The target is the Flp pilus assembly protein RcpC/CpaB domain-containing protein from Vibrio.

Target sequence: MKLNLKWLAVASLLAGPAHAAYEIQTTKGFEQTSHIYTGDTIREVGSINSFQTSGEIIVSVESAHASEVFDTVKQLDVQLVLSIDRSSDTKMVVINAGDKDLLDVQQTLQSLPGVTQVSLSAKQQDRAQ

Starting minibinder: EERFRVNRGDETFELILLAFRREGDYYIAEVQDGDGLYRLRFRLPESQRHNFDHTHYAKLMAAYLRLDAEAEQ

Predicted structure:
Amino acid sequence: MKLNLKWLAVASLLAGPAHAAYEIQTTKGFEQTSHIYTGDTIREVGSINSFQTSGEIIVSVESAHASEVFDTVKQLDVQLVLSIDRSSDTKMVVINAGDKDLLDVQQTLQSLPGVTQVSLSAKQQDRAQ
Amino acid sequence: EERFRVNRGDETFELILLAFRREGDYYIAEVQDGDGLYRLRFRLPESQRHNFDHTHYAKLMAAYLRLDAEAEQ
Repeated sequence: MKLNLKWLAVASLLAGPAHAAYEIQTTKGFEQTSHIYTGDTIREVGSINSFQTSGEIIVSVESAHASEVFDTVKQLDVQLVLSIDRSSDTKMVVINAGDKDLLDVQQTLQSLPGVTQVSLSAKQQDRAQ
Repeated sequence: EERFRVNRGDETFELILLAFRREGDYYIAEVQDGDGLYRLRFRLPESQRHNFDHTHYAKLMAAYLRLDAEAEQ
């Protein structure tokens, strides 16, 4: 029995975006990784731009679902740093993942209902002047 | 001009983003904190510029500046 093209295309779509998000800098250049930790230098696959992770993760979420983000932050045992109530129906929630795998935390938070974006924050040389 | 509220633990404060612009590699945000007016100059790493609404990042930087100032007292 041959696999038809529709089945191959579906499998590629389900696996591709989440799996191929980032590469990590090593002594040999940038390589695919399944794990990211605070302080790692990473880039998005296909990008020439890289950054050093700060350990902070920024979540954009619909206000109606913000409690699920807060509960998940507690369950993951990550630090809630602050949140920002915007003038719309959305909140920004900032966490510090500490020693945890940033990719695992990102993927868990991205799976929650109402979450629109989960970004790994870059280490800032100068936060404000 | 946009009002936003920052929450950290038991603390809540309201800021106003008055103006926001780009100057070269830097972003300039003008922020009101009560009677105080502040001008913030910051960078958004090139790798994250397409992933962020720049006004959201300005609000985040204003929140950190306010919290850092309180911690230094």

All structures and binding outcomes here are computational predictions, and none has been measured.

## Design 1

We apply R3K/R5W/F52Y/Y57R to the starting binder, our reference. Binder R5 makes a backbone hydrogen bond and a salt bridge with target D85, and binder F52 rests on target I58 and S119. Binder R3 and Y57 lack steady partners.

With these swaps in place, the target is predicted to be engaged about as well as by the reference, which we keep. W5 retains the backbone bond and lies against target D85. K3 grazes target R86, Y52 moves to target Q117, and R57 pairs with target D126. Backbone pairing needs no particular side chain, which may explain why tryptophan is tolerated.

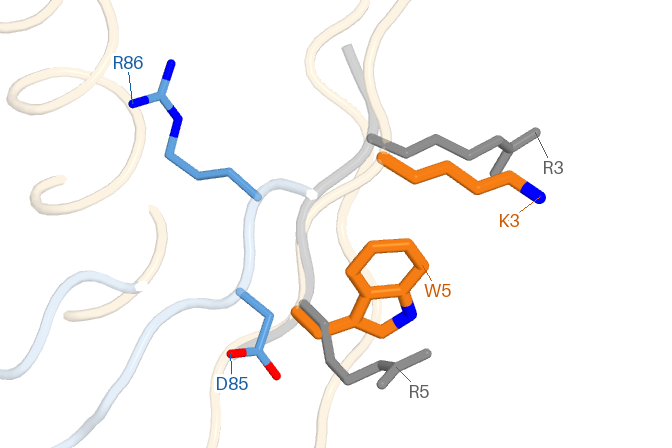
R5W and R3K near target D85 and R86, with old side chains gray, new ones orange and target residues blue. Dashes in these pictures mark polar contacts in a single prediction; the text counts only contacts that most of the models share.

## Design 2

In V6M/P45V/Q48M, the original V6 brushes target S83 and I84, P45 sits against target A122, and Q48 hydrogen-bonds to the backbone of target L120.

This variant is expected to bind worse than the reference. M6 meets target L82 and V45 keeps the proline's partner, but M48 only skims target I58 and L120. Methionine cannot replace glutamine's hydrogen bond, a plausible cost.

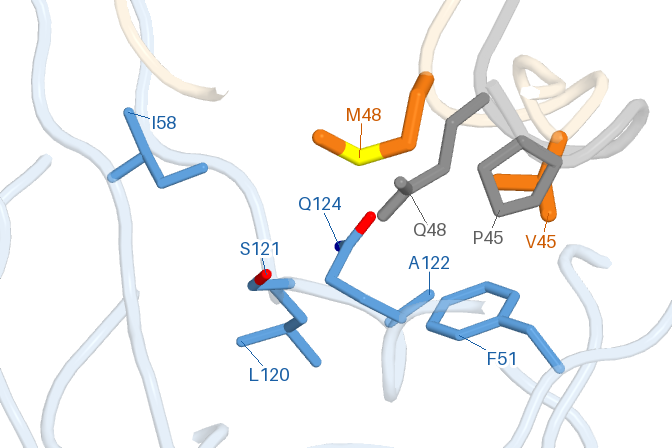
Q48M and P45V with target F51, I58, L120, S121, A122 and Q124.

## Design 3

R5E/R41K/K59R changes three charged residues. Binder R5 pairs with target D85, R41 grazes target Q129, and K59 lies near the similarly positive target R86.

The takeaway is that predicted binding deteriorates. No reliable pose emerges, so we reason from the reference: E5 would face a negative aspartate, while R59 would preserve the existing repulsion.

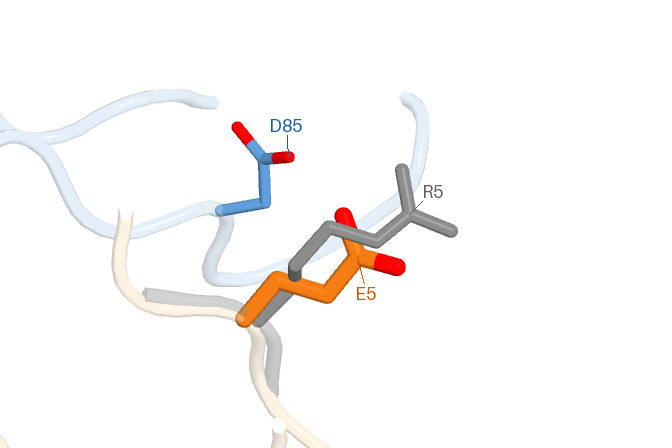
R5E beside target D85.

## Design 4

Consider N7E/F52G/H56K. Binder N7 pairs backbones with target S83 and also hydrogen-bonds to target S83 and D85. F52 covers target I58 and S119, while H56 lies on target M92 and R86, hydrogen-bonding to the latter.

With these swaps, the binder is modelled to hold the target far less firmly, and its placement is uncertain. Like charges may contribute, since E7 would approach target D85 and K56 target R86. Glycine also removes a ring and may loosen the binder's loop.

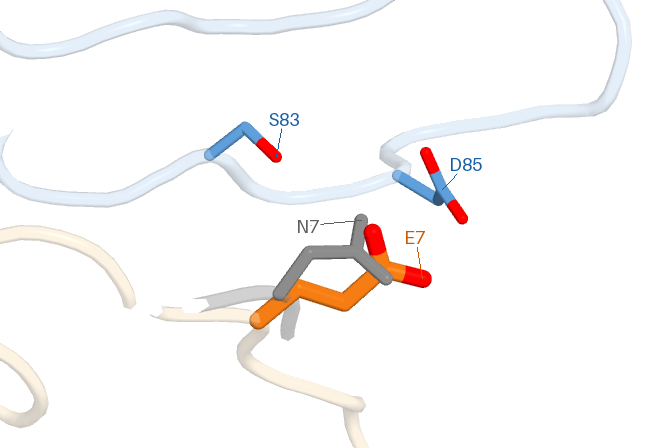
N7E with target S83 and D85.

## Design 5

Before E2D/E46K/F52Q/H56F, binder E2 just reaches target S87 and E46 leans on target N49. F52 contacts target I58 and S119, and H56 contacts target R86 and M92.

The prediction is a binder roughly on par with the reference, which stays. The pose shifts: D2 forms a salt bridge with target R86, the other swapped residues lose steady contact, and binder V6 settles on target L82 and I84. The gains may offset the losses.

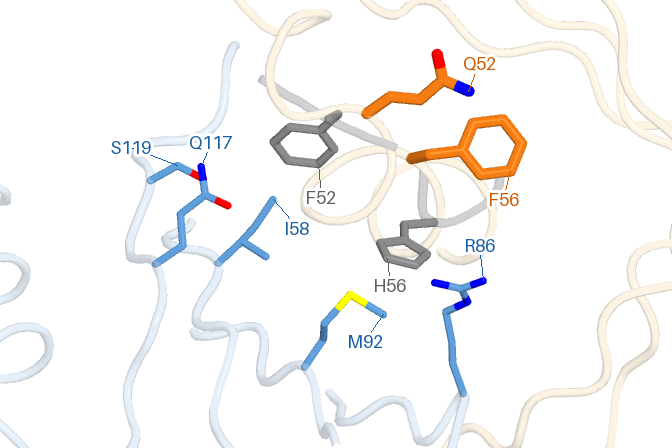
F52Q and H56F with target I58, R86, M92, Q117 and S119.

## Design 6

Next comes R41Y/S47A/L60N/L67Q. Binder S47 rests on target N49 and L60 on target I58, while R41 and L67 lightly touch target Q129 and L82, respectively.

With these swaps in place, computed engagement is worse than the reference's, and there is no dependable pose. Turning two leucines of the second helix into polar amides probably suits their hydrophobic partners poorly.

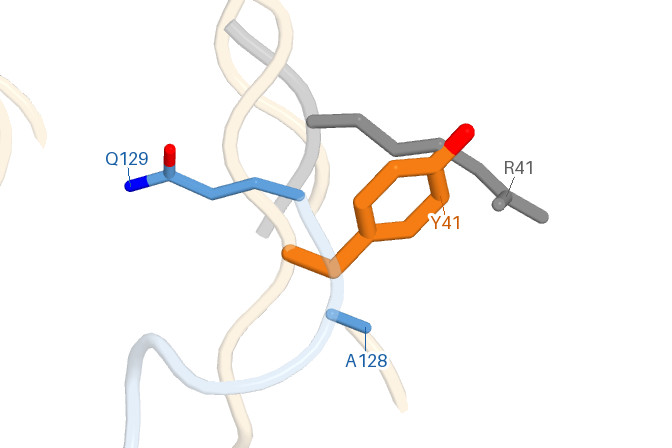
R41Y near target A128 and Q129.

## Design 7

F4E/S47N/D68S replaces F4, which sits in the binder's first strand against target I84. Binder S47 contacts target N49, and D68 grazes target R127.

This variant is expected to bind far worse, and it cannot be placed with confidence. Putting a charge against hydrophobic target I84 is a likely penalty, though the swaps are not tested separately.

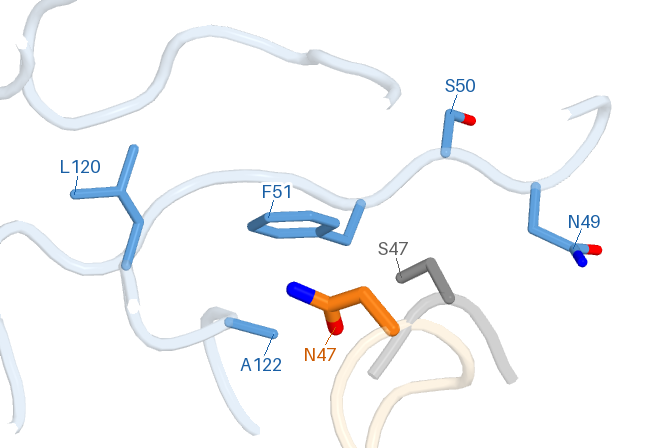
S47N, with the variant laid onto the reference pose, near target N49, S50, F51, L120 and A122.

## Design 8

In E2V/F4I/L60G, the outgoing E2 brushes target S87, F4 lies on target I84, and L60 meets target I58.

The takeaway here is a large fall in predicted binding, with no trustworthy pose. Glycine removes a hydrophobic side chain and tends to destabilize helices, while isoleucine offers less surface than phenylalanine. Either could undermine the interface.

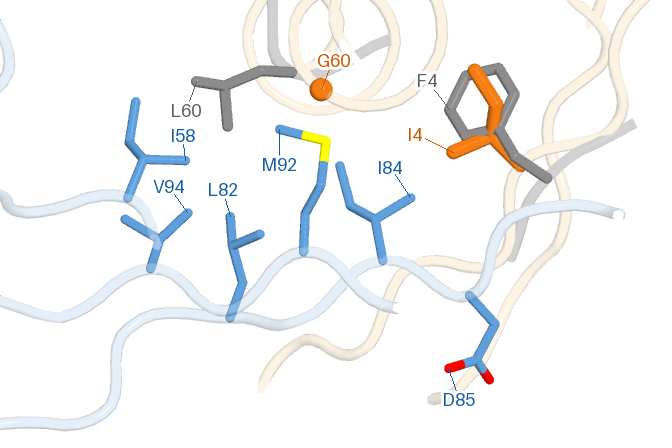
L60G and F4I laid onto the reference pose, with target I58, L82, I84, D85, M92 and V94.

## Design 9

Now take F4L/R8A/Y57F. Binder F4 contacts target I84, R8 skims target V81 and L82, and Y57 has no steady partner.

With these swaps, the binder is predicted to hold the target less firmly. In a shifted pose, L4 touches target I84 and R86, F57 reaches target R86, and A8 remains peripheral. Binder F52 loses target S119, H56 loses target M92, and R5 loses its salt bridge. The rearrangement seems to cost more than it returns.

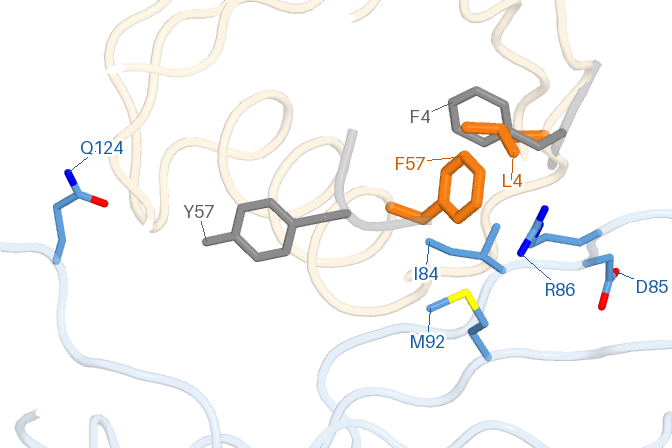
F4L and Y57F with target I84, D85, R86, M92 and Q124.

## Design 10

N7E/H50I/Y64R alters binder N7, which hydrogen-bonds to target S83 and D85, and Y64, which hydrogen-bonds to target E56 and rests on target L82. Binder H50 makes no steady contact.

The modelled binder is likely looser than the reference. R64 forms a salt bridge with target E56. E7 keeps the backbone bond and pairs with target K91, but it also sits close to target D85, and that repulsion may outweigh the new attractions.

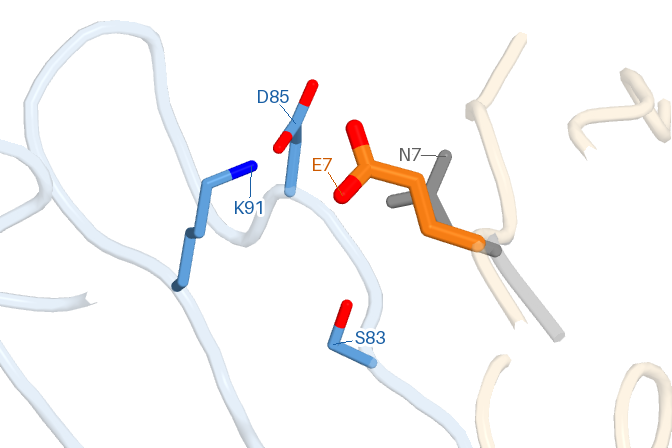
N7E among target S83, D85 and K91.

## Design 11

In G36R/H56W/Y64R/E72A, the old H56 contacts target R86 and M92, and Y64 contacts target E56 and L82. Binder G36 and E72 have no steady partners.

With these swaps in place, the target is predicted to be engaged far better, and this design becomes the reference. W56 lies against target R86 and M92, R64 pairs with target E56, and R36 and A72 remain unengaged. Binder E46 and S47 also gain contacts with target F51 and S121, respectively.

Tryptophan's broad ring suits both arginine's flat charged group and methionine's nonpolar chain, making it a plausible contributor. No swap is isolated, however, and design 10 shows that Y64R does not guarantee a gain.

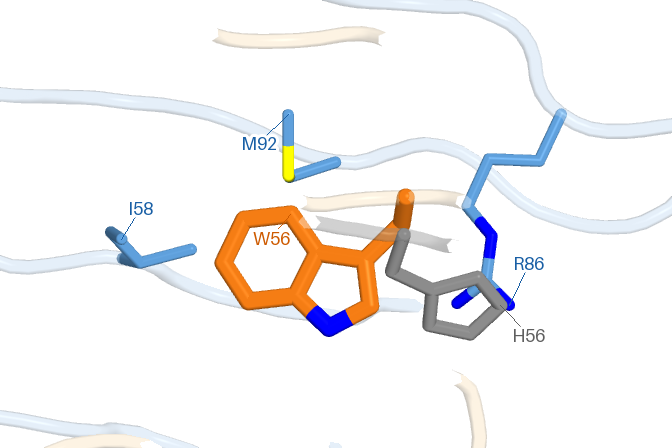
H56W with target I58, R86 and M92.

## Design 12

We apply F42E/S47V/W56M/M61E to the new reference. Binder S47 touches target F51, S121 and A122, hydrogen-bonding to the backbone of the last. W56 covers target R86 and M92, M61 grazes target R127, and F42 has no steady target contact.

The variant is expected to bind far worse. The pose shifts, leaving M56 without a steady partner, V47 against target E44, and the charged E61 against hydrophobic target L82. Losing the ring and the serine's hydrogen bond probably hurts, and E42 might disturb the binder's own fold.

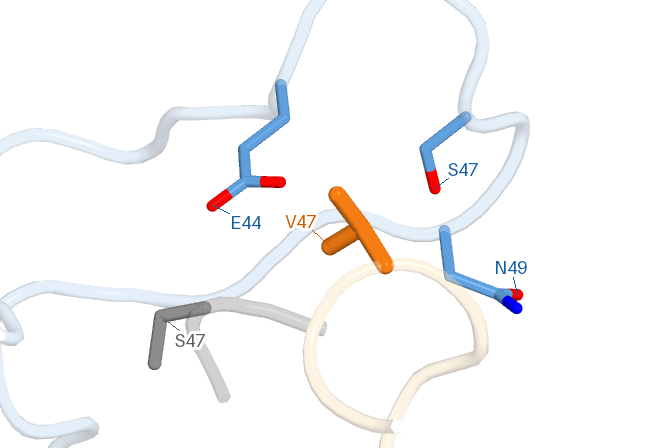
S47V, with the old binder laid onto the new pose, near target E44, S47 and N49.

## Design 13

R5H/R39S/W56Q/R64S replaces binder R5 and R64, which form salt bridges with target D85 and E56, respectively. W56 rests on target R86 and M92, and R39 brushes target A128 and Q129.

The takeaway is that computed binding deteriorates sharply. H5 keeps only the backbone bond, S39 stays marginal, and S64 loses contact. Q56 still touches both of tryptophan's partners, but with less surface. That reduction and the missing salt bridges may share the blame.

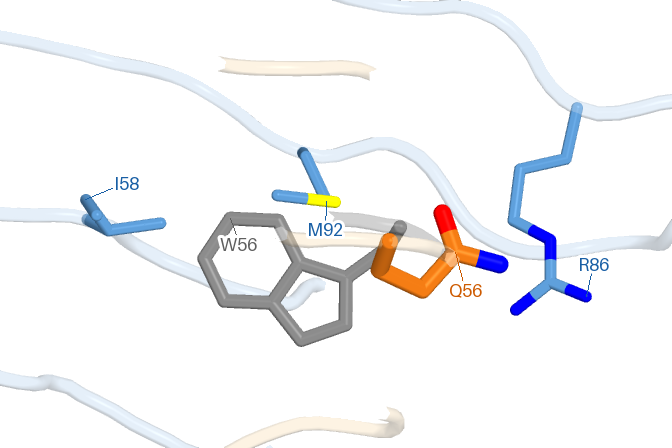
W56Q with target I58, R86 and M92.

## Design 14

Consider H50I/F52P/Y57E. In this reference, binder H50 hydrogen-bonds to target E44, F52 grazes target Q117, and Y57 lacks a steady partner.

With these swaps, the binder is modelled to hold the target less firmly. I50 meets target I58, P52 and E57 make no steady contact, and the binder's first helix loses packing against target F51 and S121. The lost hydrogen bond, or a loop constrained by proline, could be responsible.

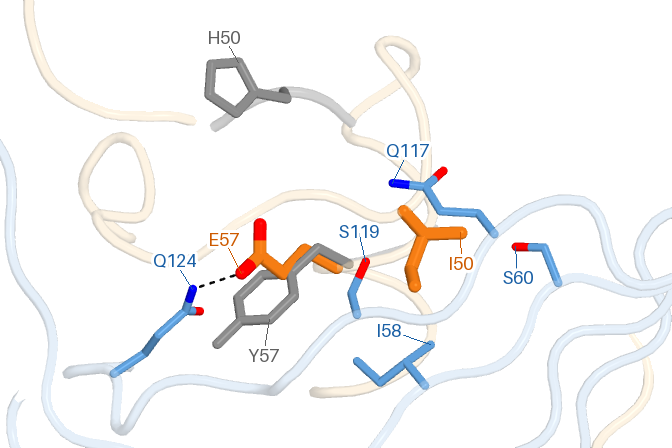
H50I and Y57E, with the old binder laid onto the new pose, near target I58, S60, Q117, S119 and Q124.

## Design 15

In R3L/R43D/K59I, the outgoing K59 sits near the positive charge of target R86. Neither binder R3 nor R43 has a steady partner.

The prediction is a tighter binder, which becomes the reference. I59 nestles against target I84, L3 skims target D85, R86 and S87, and D43 stays unengaged. Binder V6 gains target I84 and F52 gains target I58, although R5 loses its salt bridge. Trading repulsion for hydrophobic contact is a likely explanation, but all three swaps reduce positive charge and may contribute.

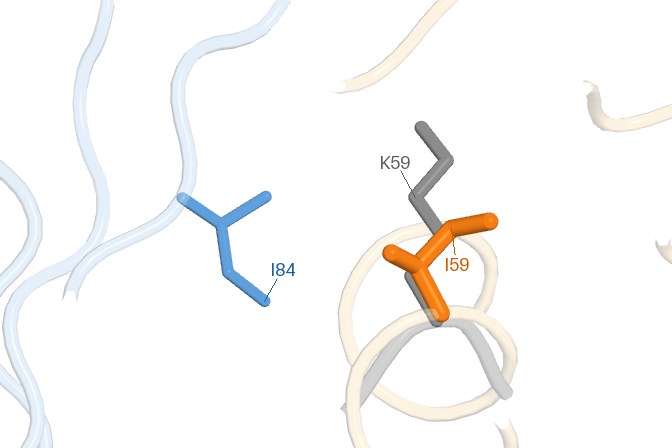
K59I beside target I84.

## Design 16

E2S/D53T/L65V replaces binder E2 and D53, which both form salt bridges with target R86. Binder L65 has no steady contact here.

The modelled binder is about on par with the reference, so the swaps are not kept. S2 hydrogen-bonds to target R86, T53 disengages, and V65 grazes target A128. Binder R5 regains its salt bridge with target D85, which may help compensate.

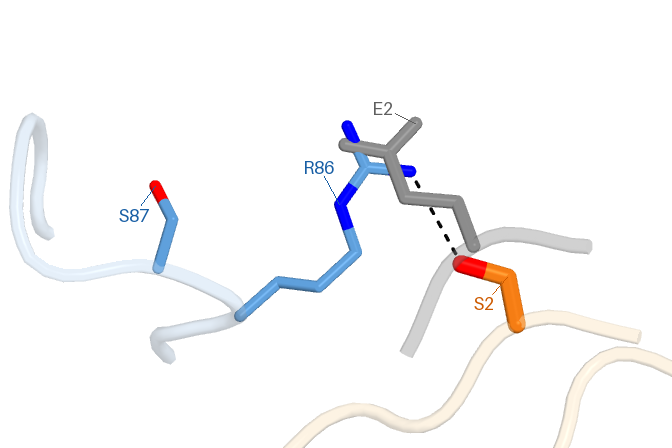
E2S with target R86 and S87.

## What the target wants

The best predicted binder is design 15, which carries R3L/G36R/R43D/H56W/K59I/Y64R/E72A. Its interface is confidently modelled, and its predicted binding is far better than the starting binder's.

Final sequence: EELFRVNRGDETFELILLAFRREGDYYIAEVQDGDRLYRLRFDLPESQRHNFDHTWYAILMAARLRLDAEAAQ

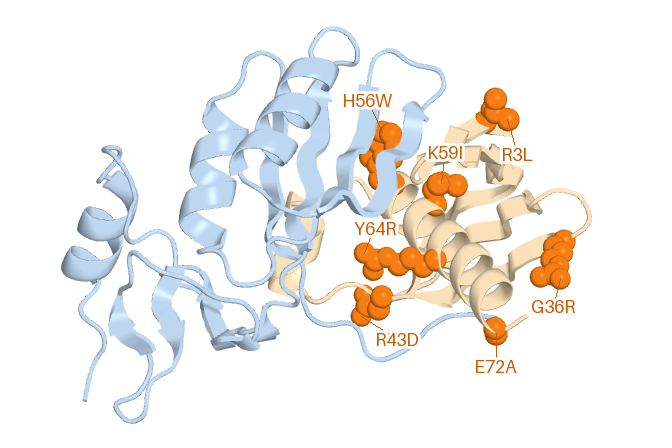
The final complex, with the target pale blue, the binder pale orange and side chains that differ from the start as orange spheres.

The predictions favor a first strand that pairs with the target's backbone, joining binder positions 5 and 7 to target D85 and S83. Neutral, hydrogen-bonding N7 suits this site, while the salt bridge from position 5 appears dispensable.

They also favor hydrophobic cover for target I84, supplied by binder F4, V6, W56, I59 and L60. Leucine at 60 extends to target L82, M92 and V94, and the large ring at 56 spans target R86, T90 and M92. Binder F52 adds contact with target I58 and S119, though tyrosine and glutamine seem tolerated there.

Around this patch, the favored charges are complementary: binder R64 faces target E56, and binder E2 and D53 face target R86, although those two acids appear replaceable by small polar residues.

The predictions argue against acids at binder positions 4, 5 and 7, smaller side chains at 4 and 56, positive charge at 56 and 59, glycine or proline at 52, and glycine or a polar residue at 60. Because every design combines swaps, each of these preferences remains an inference.